The target is a thioesterase domain-containing protein from the Aspergillaceae, a family of moulds; the sequence shown may be one domain of it.

Target sequence: MAPKSNPSALDASSYRHPDRNGPYEPLRKATIRAMLEQGIEYNTLSENALSWADDQDPFGHVMAPAYVHYAGNCFVRLLESFQDRLKDKYSDLMSGRGIGPMTNQSTIKIKRVVKYPDLIIAGARISDVRSDRIHVVYSIWSVNQNAQVAEVHTWVVFFDHKQKRTANLIEEGSVYQSLHASLTERAAESSRTLKAWQEKQAQKADAKKANL

The binder is a 76-residue miniprotein. Every structure and every verdict on binding below was computed, and none of it was measured in a laboratory.

Starting binder, the first parent sequence: PRIRIRVYENRDSARIELYLDPDASDRDAIDRFWRVADRAARYVHERYPGKDYGAIIDMNLDLDGRLDLVAVIEAS

This is the structural model for those sequences.
């Protein structure tokens, strides 16, 4: 017989269930499926337990800086996904010794209030690729609500820390050219997935009006 | 002190705009900006519970390290 205890909401919020068939797993899976259907990259997903003390004000609302934190976890996973293309240059990227990323603009769009307890799943898609920067959209979901609660839109500039200027990936050699091509392909794949989902939603809305 | 606030409110809707001047964007001012933004979001959410809630916070960092912050919190 399993011991009975008062479960900490922090334990539940961290989604640290030893039983993958527990009551939260179906909703977690549904949330991930919905994110992937909208073009979010699976390998950028990050699950974040909602911390009572760190993530919300005393009256139970998740504070705006928490959304930056959730996006930051996805950003780290995004950067890790560059390793295969960057090879030896990956350590320069992660240490700021050469060409590395710099987020120079962020827009946080908060759509729903999030309250303790909850599990937050964040993920990213690349929405635009230029010679010296990428636009990244982070999608932040509440598992309890099974809904997107925020988006964070960022411009990430590739900056050459030695030359103190933006770096044109296309002109920085074959390793960076390969990264740029890979990012362009990933952005196109995410965009196609999102557009298909949007078309399905529009068709469902039209069908509903026709059945009035 | 350094956070500018504009409030547009009527019976059915609210819009609160917050601005942090880049010349005033030290660490303490940025921390106050977030706290004011969170209070504004709570006010709007609680006072207009049946309305569509949304908030947009724009953060721009220039090459000199100056941070420009704008928040728009709405219910309509």
């Amino acid at each position: 017989m399993a011991p009975k205890s008062n479960p900490s909401a922090l334990d539940a919020s961290s989604y640290r269930h030893p039983d993958r068939n527990g009551p939260y797993e179906p909703l977690r899976k549904a949330t991930i499926r919905a994110m992937l259907e909208q073009g979010i990259e699976y390998n950028t997903l990050s699950e974040n337990a909602l911390s009572w003390a760190d993530d919300q004000d005393p009256f139970g609302h998740v504070m705006a800086p928490a959304y930056v934190h959730y996006a930051g976890n996805c950003f780290v996973r995004l950067l890790e996904s560059f390793q295969d293309r960057l090879k030896d240059k990956y350590s320069d990227l992660m240490s700021g010794r050469g060409i590395g990323p710099m987020t120079n603009q962020s827009t946080i769009k908060i759509k729903r209030v999030v309250k303790y307890p909850d599990l937050i799943i964040a993920g990213a898609r690349i929405s635009d690729v230029r010679s010296d920067r990428i636009h990244v959209v982070y999608s932040i979901w509440s598992v309890n609500q099974n809904a997107q609660v925020a988006e964070v839109h960022t411009w990430v500039v590739f900056f050459d820390h030695k030359q103190k200027r933006t770096a044109n990936l296309i002109e920085e050699g074959s390793v960076y050219q390969s990264l740029h091509a890979s990012l362009t392909e990933r952005a196109a794949e995410s965009s196609r997935t999102l557009k298909a989902w949007q078309e399905k939603q529009a068709q469902k809305a039209d069908a509903k009006k026709a059945n009035l | 002190p350094r956070i500018r606030i504009r409030v547009y409110e009527n019976r059915d809707s609210a819009r609160i705009e917050l601005y942090l001047d880049p010349d005033a964007s030290d660490r303490d001012a940025i921390d106050r900006f977030w706290r004011v933004a969170d209070r504004a979001a709570r006010y709007v959410h609680e006072r207009y519970p049946g309305k569509d809630y949304g908030a947009i916070i724009d953060m721009n960092l220039d090459l000199d390290g100056r941070l420009d912050l704008v928040a728009v919190i709405e219910a309509s």

The site centred on an exposed target strand, Met102 to Ile110. Beside it lay the start of a helix (Ala64, Pro65) and loops carrying His61, Met63 and Val113. The binder met it with two elements. Its strand 3 ran antiparallel to the target strand, with binder residues 55, 57, 59 and 61 paired through backbone hydrogen bonds to target residues 110, 108, 106 and 104. Its helix 1 covered the helix and loops, using Trp34, Asp38, Arg42 and His45. Each variant below was built on the parent sequence of the moment, which changed only when a variant was predicted to bind better.

### Variant 1: positions 45 and 55

The substitutions were histidine 45 to arginine, on helix 1, and alanine 55 to methionine, on strand 3. With both in place, affinity for the target was predicted to hold steady, and the parent sequence was kept. His45 had touched the target's His61 and Val113; Arg45 kept both and added a hydrogen bond to His61. Met55 kept Ala55's backbone pairing and side-chain contact with Ile110. The near-identical contacts fit the level result.

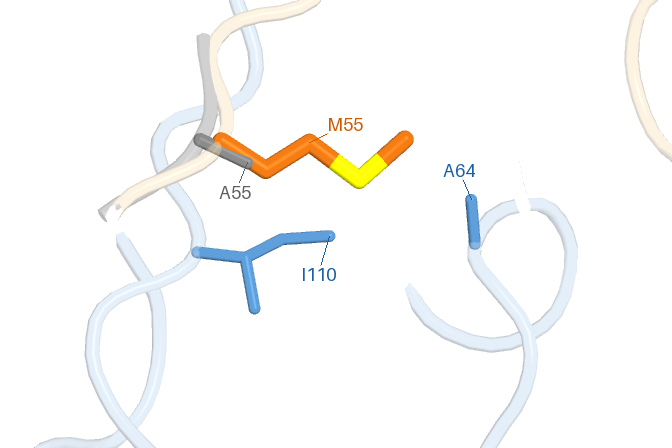
Close-up of alanine 55 to methionine, old side chain gray and new one orange, with target residues Ala64 and Ile110 in blue. Here and below, any dashes link polar atoms that lie close in one sampled model; a bond that most other predictions lack is treated as absent in the text.

### Variant 2: position 34

The substitution was tryptophan 34 to glutamine, on helix 1. Against the parent sequence it was a likely loss on binding, and it was dropped. Trp34 had covered the target's Ala64 and Pro65 with a broad aromatic face. Gln34 could not be placed reliably in the model. A smaller, polar side chain probably suited this nonpolar patch less well.

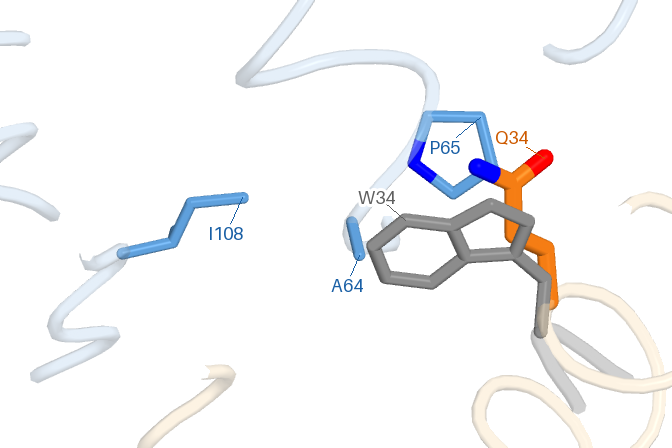
Close-up of tryptophan 34 to glutamine, with target residues Ala64, Pro65 and Ile108.

### Variant 3: positions 55 and 57

Two strand 3 substitutions were made together: alanine 55 to serine and isoleucine 57 to valine. In short, binding was predicted to be worse, so neither was kept. Ala55 and Ile57 had paired with the target's Ile110 and Ile108 and touched their side chains. Neither replacement was modelled with confidence. Serine is more polar and valine smaller, so weaker nonpolar contact is a reasonable inference, though the two effects cannot be separated.

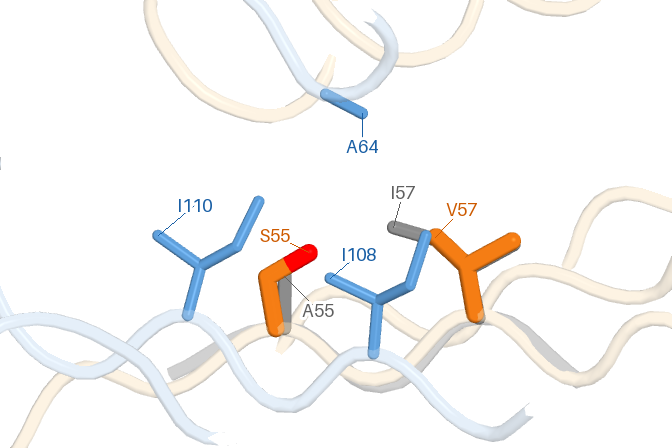
Close-up of isoleucine 57 to valine and alanine 55 to serine, with target residues Ala64, Ile108 and Ile110.

### Variant 4: positions 38, 57 and 61

This variant combined aspartate 38 to tyrosine on helix 1 with isoleucine 57 to phenylalanine and leucine 61 to methionine on strand 3. Interaction with the target was predicted to be disfavoured, and the parent sequence stood. Asp38 had touched Met63 and hydrogen-bonded to the backbone of Ala64; Ile57 had sat against Ile108; Leu61 had paired with Asn104. None of the three new residues had a dependable position. Loss of the aspartate's hydrogen bond may have contributed, but the blame cannot be divided.

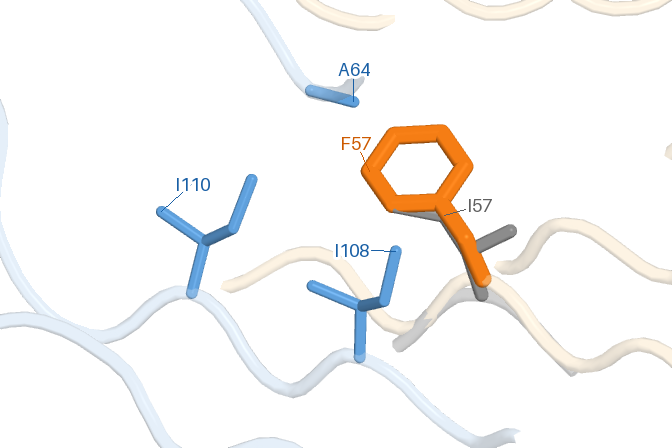
Close-up of isoleucine 57 to phenylalanine, with target residues Ala64, Ile108 and Ile110.

### Variant 5: positions 57 and 60

Isoleucine 57 to glutamate and asparagine 60 to tyrosine were both on strand 3. Predicted binding dropped, and by a large margin; the variant was discarded. Ile57 had lain against the target's Ile108, while Asn60 had made only slight contact with Asn104 and Gln105. Neither new side chain could be located with confidence. The likeliest problem was a negative charge set among nonpolar residues at position 57, although the tyrosine was not tested alone.

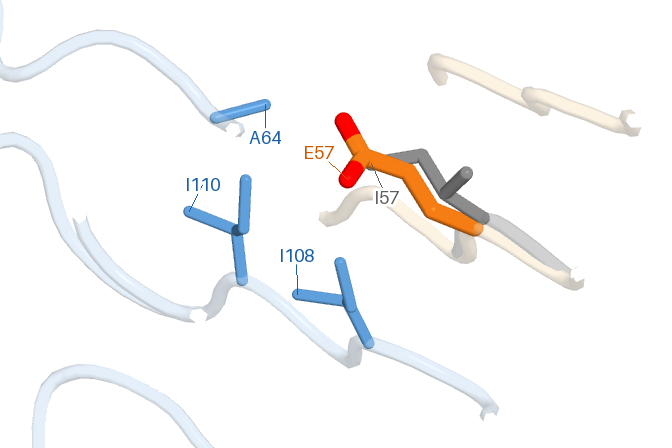
Close-up of isoleucine 57 to glutamate, laid onto the earlier design's pose, with target residues Ala64, Ile108 and Ile110.

### Variant 6: positions 34 and 57

The substitutions were tryptophan 34 to tyrosine and isoleucine 57 to methionine. Here the pair was predicted to keep binding steady, and the parent sequence was unchanged. Tyr34 still touched Ala64 but gave up Pro65. Met57 kept Ile108, with its backbone pairing, and reached Ala64 too. Nearby, Asp38 gained contact with Ala64, Met59 with Gln105, and Leu61 a further backbone hydrogen bond to Asn104. These gains may have offset the smaller aromatic ring.

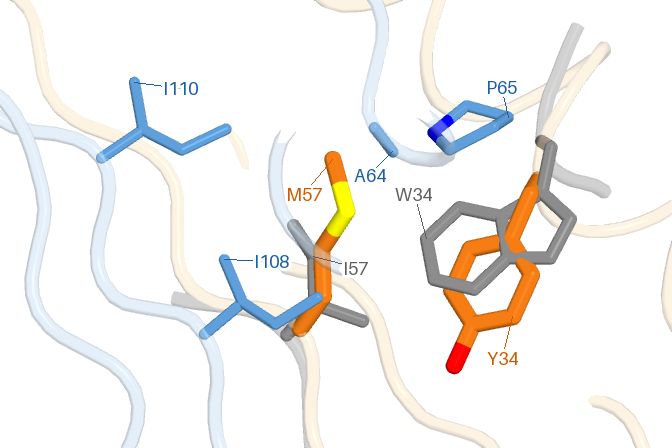
Close-up of isoleucine 57 to methionine and tryptophan 34 to tyrosine, with target residues Ala64, Pro65, Ile108 and Ile110.

### Variant 7: positions 34 and 56

Tryptophan 34 to isoleucine was joined by isoleucine 56 to leucine, on strand 3. Carrying both, the binder was predicted to lose a great deal of affinity, and the parent sequence was retained. Trp34 had covered Ala64 and Pro65; Ile56 had only grazed Thr107, Ile108 and Lys109. Neither replacement settled into a reliable position. Ile34 was nonpolar but lacked the aromatic surface, which may be what the patch needed.

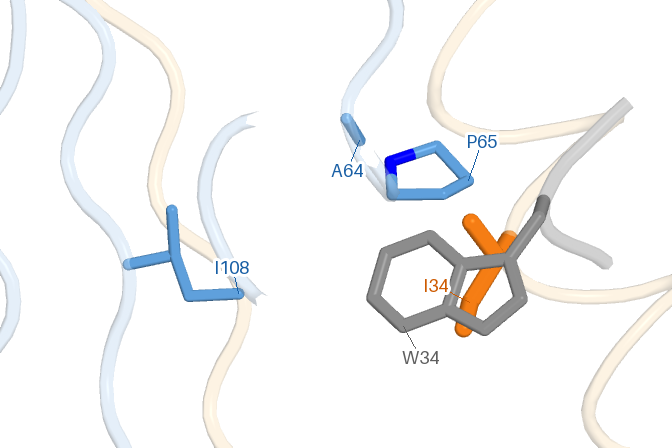
Close-up of tryptophan 34 to isoleucine, with target residues Ala64, Pro65 and Ile108.

### Variant 8: position 54

The substitution was glycine 54 to tryptophan, on strand 3. Against the parent sequence it likely lost on binding, and it was not carried forward. Both Gly54 and Trp54 made only slight contact with the target's Ile110, while Asp58 gained a hydrogen bond to Gln105. Nothing in these contacts accounts for the predicted loss.

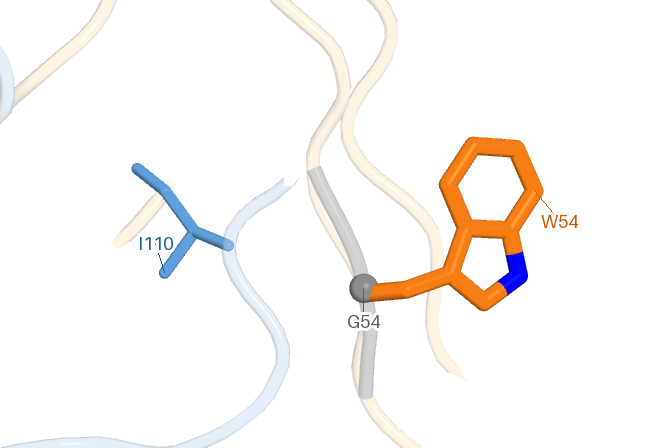
Close-up of glycine 54 to tryptophan, with target residue Ile110.

### Variant 9: positions 42 and 56

Arginine 42 to glutamine, on helix 1, was paired with isoleucine 56 to leucine. The short version was likely worse binding, and both were set aside. Arg42 had formed a salt bridge with the target's Asp57 and touched Phe59; Gln42 gave up both and met His61 instead. Leu56 made firmer contact with Thr107. Losing the charge pairing without replacing it may explain the result, though Leu56 could also have played a part.

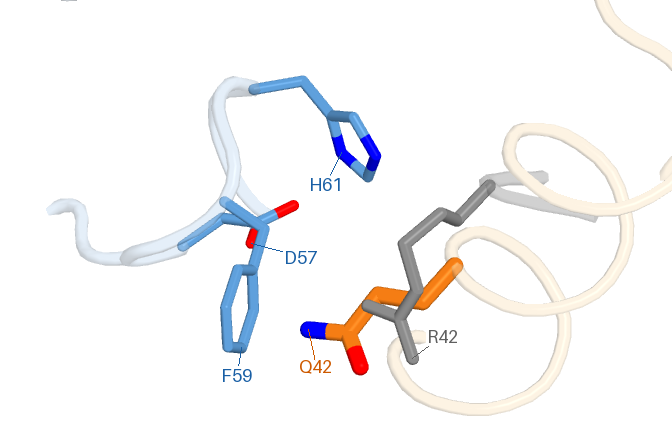
Close-up of arginine 42 to glutamine, with target residues Asp57, Phe59 and His61.

### Variant 10: positions 42 and 63

Arginine 42 to asparagine was combined with leucine 63 to phenylalanine, in the loop after strand 3. Interaction with the target was predicted to be favoured, and both substitutions entered the parent sequence. Asn42 lost the salt bridge but hydrogen-bonded to Asp57 and His61 and still touched Phe59. Leu63 had made no steady contact; Phe63 reached Met102 and Thr166. Asp38's hydrogen bond to the backbone of Ala64 and Asp58's contact with Thr107 were lost. The new aromatic contact plausibly helped, but the two substitutions were not separated.

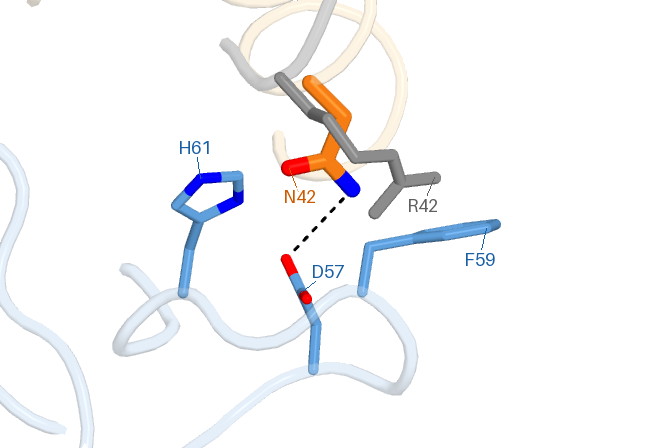
Close-up of arginine 42 to asparagine, with target residues Asp57, Phe59 and His61.

### Variant 11: positions 45, 56 and 63

The substitutions were histidine 45 to phenylalanine, isoleucine 56 to leucine and phenylalanine 63 to tryptophan. Predicted binding dropped, and the parent sequence stayed in place. Phe45 kept the contact with Val113 that His45 had in this parent. Leu56 exchanged slight contact for firmer contact with Thr107 and Lys109. Trp63 kept Thr166 but lost Met102, one possible reason for the decline.

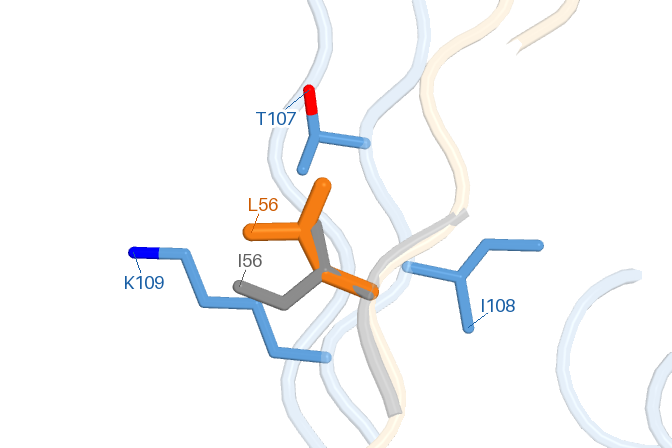
Close-up of isoleucine 56 to leucine, with target residues Thr107, Ile108 and Lys109.

### Variant 12: positions 59 and 61

Methionine 59 to isoleucine and leucine 61 to aspartate were both on strand 3. Together they were predicted to raise binding, and both were carried forward. Ile59 kept the backbone pairing and side-chain contact with Ser106. Asp61 kept its pairing with Asn104, and its backbone made a further hydrogen bond to that residue. Phe63 now also touched Thr103 and Asn104. That wider contact may underlie the gain, but neither substitution can claim it alone.

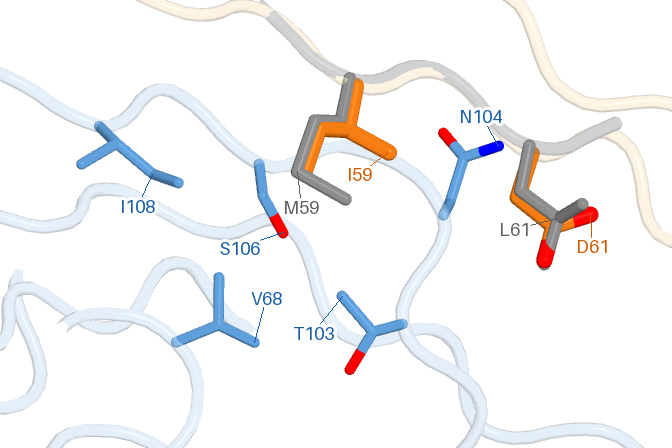
Close-up of methionine 59 to isoleucine and leucine 61 to aspartate, with target residues Val68, Thr103, Asn104, Ser106 and Ile108.

### Variant 13: positions 57, 58 and 61

This strand 3 variant joined isoleucine 57 to leucine, aspartate 58 to isoleucine and aspartate 61 to glycine. Affinity for the target was predicted to fall steeply, and all three were rejected. Leu57 kept Ile108 and added Ala64 and Ile110. Ile58 replaced Asp58's hydrogen bond to Thr107 with nonpolar contact, and Gly61 kept the pairing with Asn104 but not the further backbone bond. Asn42 gained contact with His61 and Asn60 with Gln105, while Ile59 lost Ser106 and Phe63 lost Thr103 and Asn104. The lost polar bonds probably mattered, in unknown proportion.

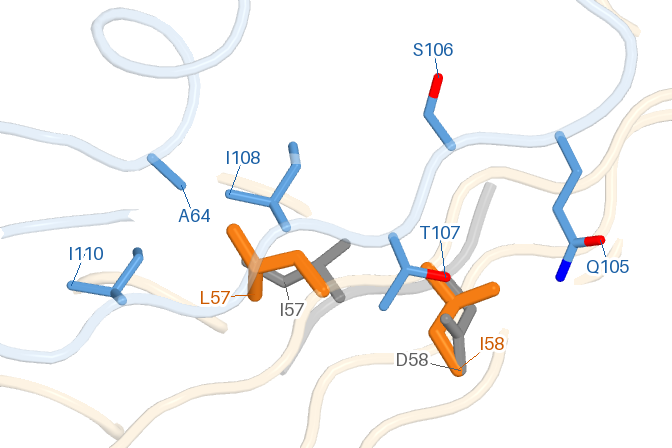
Close-up of isoleucine 57 to leucine and aspartate 58 to isoleucine, with target residues Ala64, Gln105, Ser106, Thr107, Ile108 and Ile110.

### Variant 14: positions 53, 56 and 58

The substitutions, all on strand 3, were tyrosine 53 to phenylalanine, isoleucine 56 to glutamate and aspartate 58 to threonine. Against the parent sequence they were a likely win on binding, and all three were adopted. Phe53 kept Val113. Glu56 turned slight contact into firm contact with Thr107 and Lys109. Thr58 kept the hydrogen bond to Thr107 and added contact with Gln105. Asn60 gained a hydrogen bond to Gln105, and Phe63 touched Val157. Glutamate's charge, opposite to that of Lys109, may have helped, though the three were not tested apart.

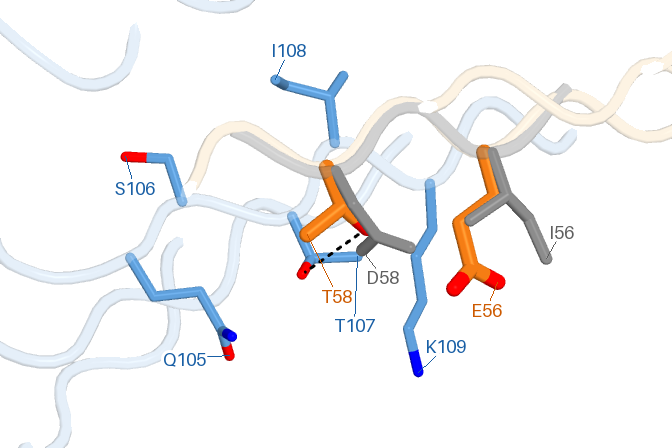
Close-up of aspartate 58 to threonine and isoleucine 56 to glutamate, with target residues Gln105, Ser106, Thr107, Ile108 and Lys109.

### Variant 15: positions 38, 59 and 61

Aspartate 38 to tryptophan, isoleucine 59 to leucine and aspartate 61 to asparagine were tried together. In brief, binding was predicted to be worse, and the parent sequence was kept. Trp38 touched Asp57, His61, Val62, Met63, Ala64 and Ile110 and hydrogen-bonded to Asp57, but gave up Asp38's bond to the backbone of Ala64. Leu59 kept its pairing but lost side-chain contact with Ser106; Asn61 kept both backbone bonds. Elsewhere, Trp34 lost Pro65, Glu56 lost Thr107 and Ile57 lost Ile108. The bulky Trp38 may have disturbed its neighbours.

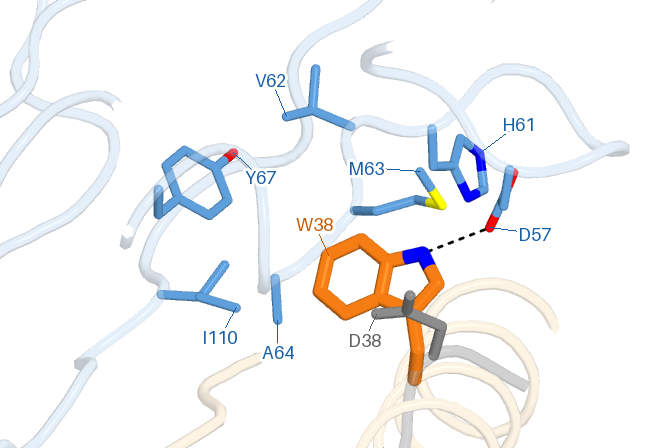
Close-up of aspartate 38 to tryptophan, with target residues Asp57, His61, Val62, Met63, Ala64, Tyr67 and Ile110.

### Variant 16: position 41

The substitution was alanine 41 to isoleucine, on helix 1. Interaction with the target was predicted to be favoured, and Ile41 joined the parent sequence. Ala41 had made no steady contact; Ile41 lightly touched Ala64, Ile110 and Val113. The larger nonpolar side chain probably suited these nonpolar neighbours, and here the gain belonged to a single substitution.

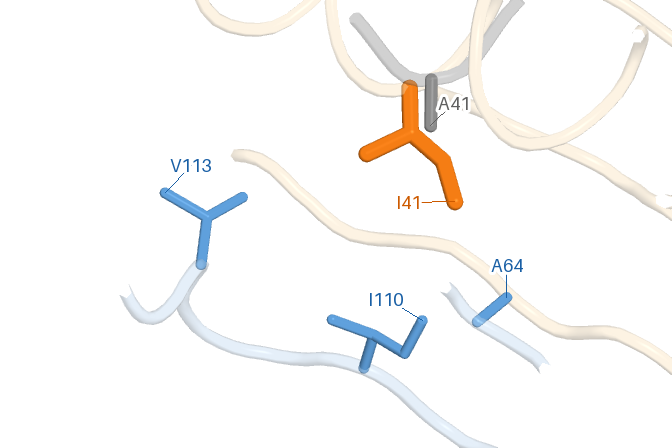
Close-up of alanine 41 to isoleucine, with target residues Ala64, Ile110 and Val113.

### Variant 17: positions 42 and 60

Asparagine 42 to aspartate, on helix 1, was paired with asparagine 60 to glutamine, on strand 3. Predicted binding stayed level, and neither was adopted. Asn42 had hydrogen-bonded to His61; Asp42 only touched it. Gln60 kept Asn60's hydrogen bond to Gln105 and added one to the backbone of Asn104. The loss and the gain may have cancelled.

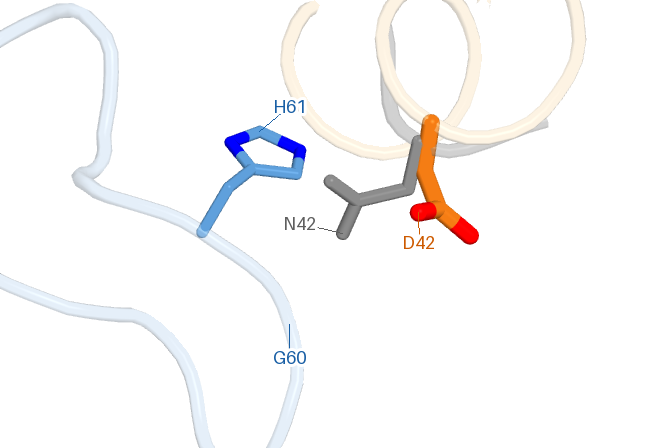
Close-up of asparagine 42 to aspartate, with target residues Gly60 and His61.

### The best design

The best design was the parent sequence as it stood after alanine 41 to isoleucine. It was predicted to bind far better than the starting binder, and its modelled interface was confident. It carried Ile41, Asn42, Phe53, Glu56, Thr58, Ile59, Asp61 and Phe63.

Best design: PRIRIRVYENRDSARIELYLDPDASDRDAIDRFWRVADRAINYVHERYPGKDFGAEITINDDFDGRLDLVAVIEAS

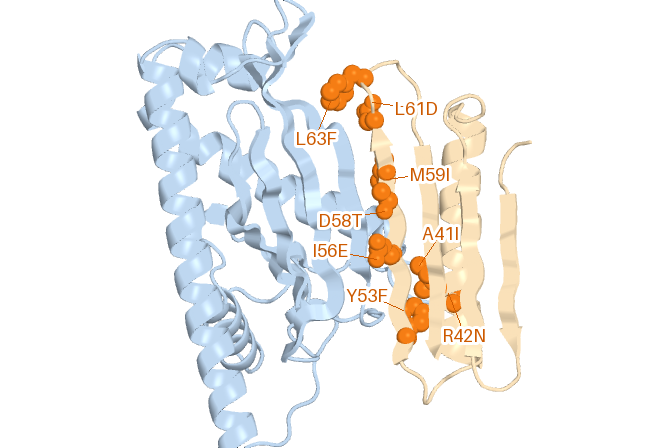
The whole complex, target pale blue and binder pale orange, with side chains that differ from the starting binder shown as orange spheres.

### What this target wants from a binder

The predictions favoured a binder strand paired with target residues 104 to 110, backed by a helix over Ala64 and Pro65. Position 34 called for a large aromatic: tryptophan was best supported, tyrosine held level alongside Met57, and glutamine and isoleucine lost. Position 57 favoured isoleucine, with methionine tolerated; glutamate came with a large loss, and valine, phenylalanine and leucine also sat in losing combinations. Position 41 rewarded nonpolar bulk, the clearest single gain.

Aspartate was the safest choice at position 38, since both aromatic replacements appeared in losing variants. Position 58 favoured a side chain that hydrogen-bonds to Thr107, and threonine did so in the best design. Glutamate at 56, isoleucine at 59, aspartate at 61 and phenylalanine at 63 were supported only as parts of winning combinations. At 42, asparagine was favoured over arginine only in company with Phe63, and aspartate held level alongside Gln60.

The predictions advised against charge at position 57, loss of the aromatic at 34 and tryptophan at 54. They also warned against counting contacts alone: Trp38 and Leu57 each touched more of the target, yet the variants carrying them were predicted to bind worse.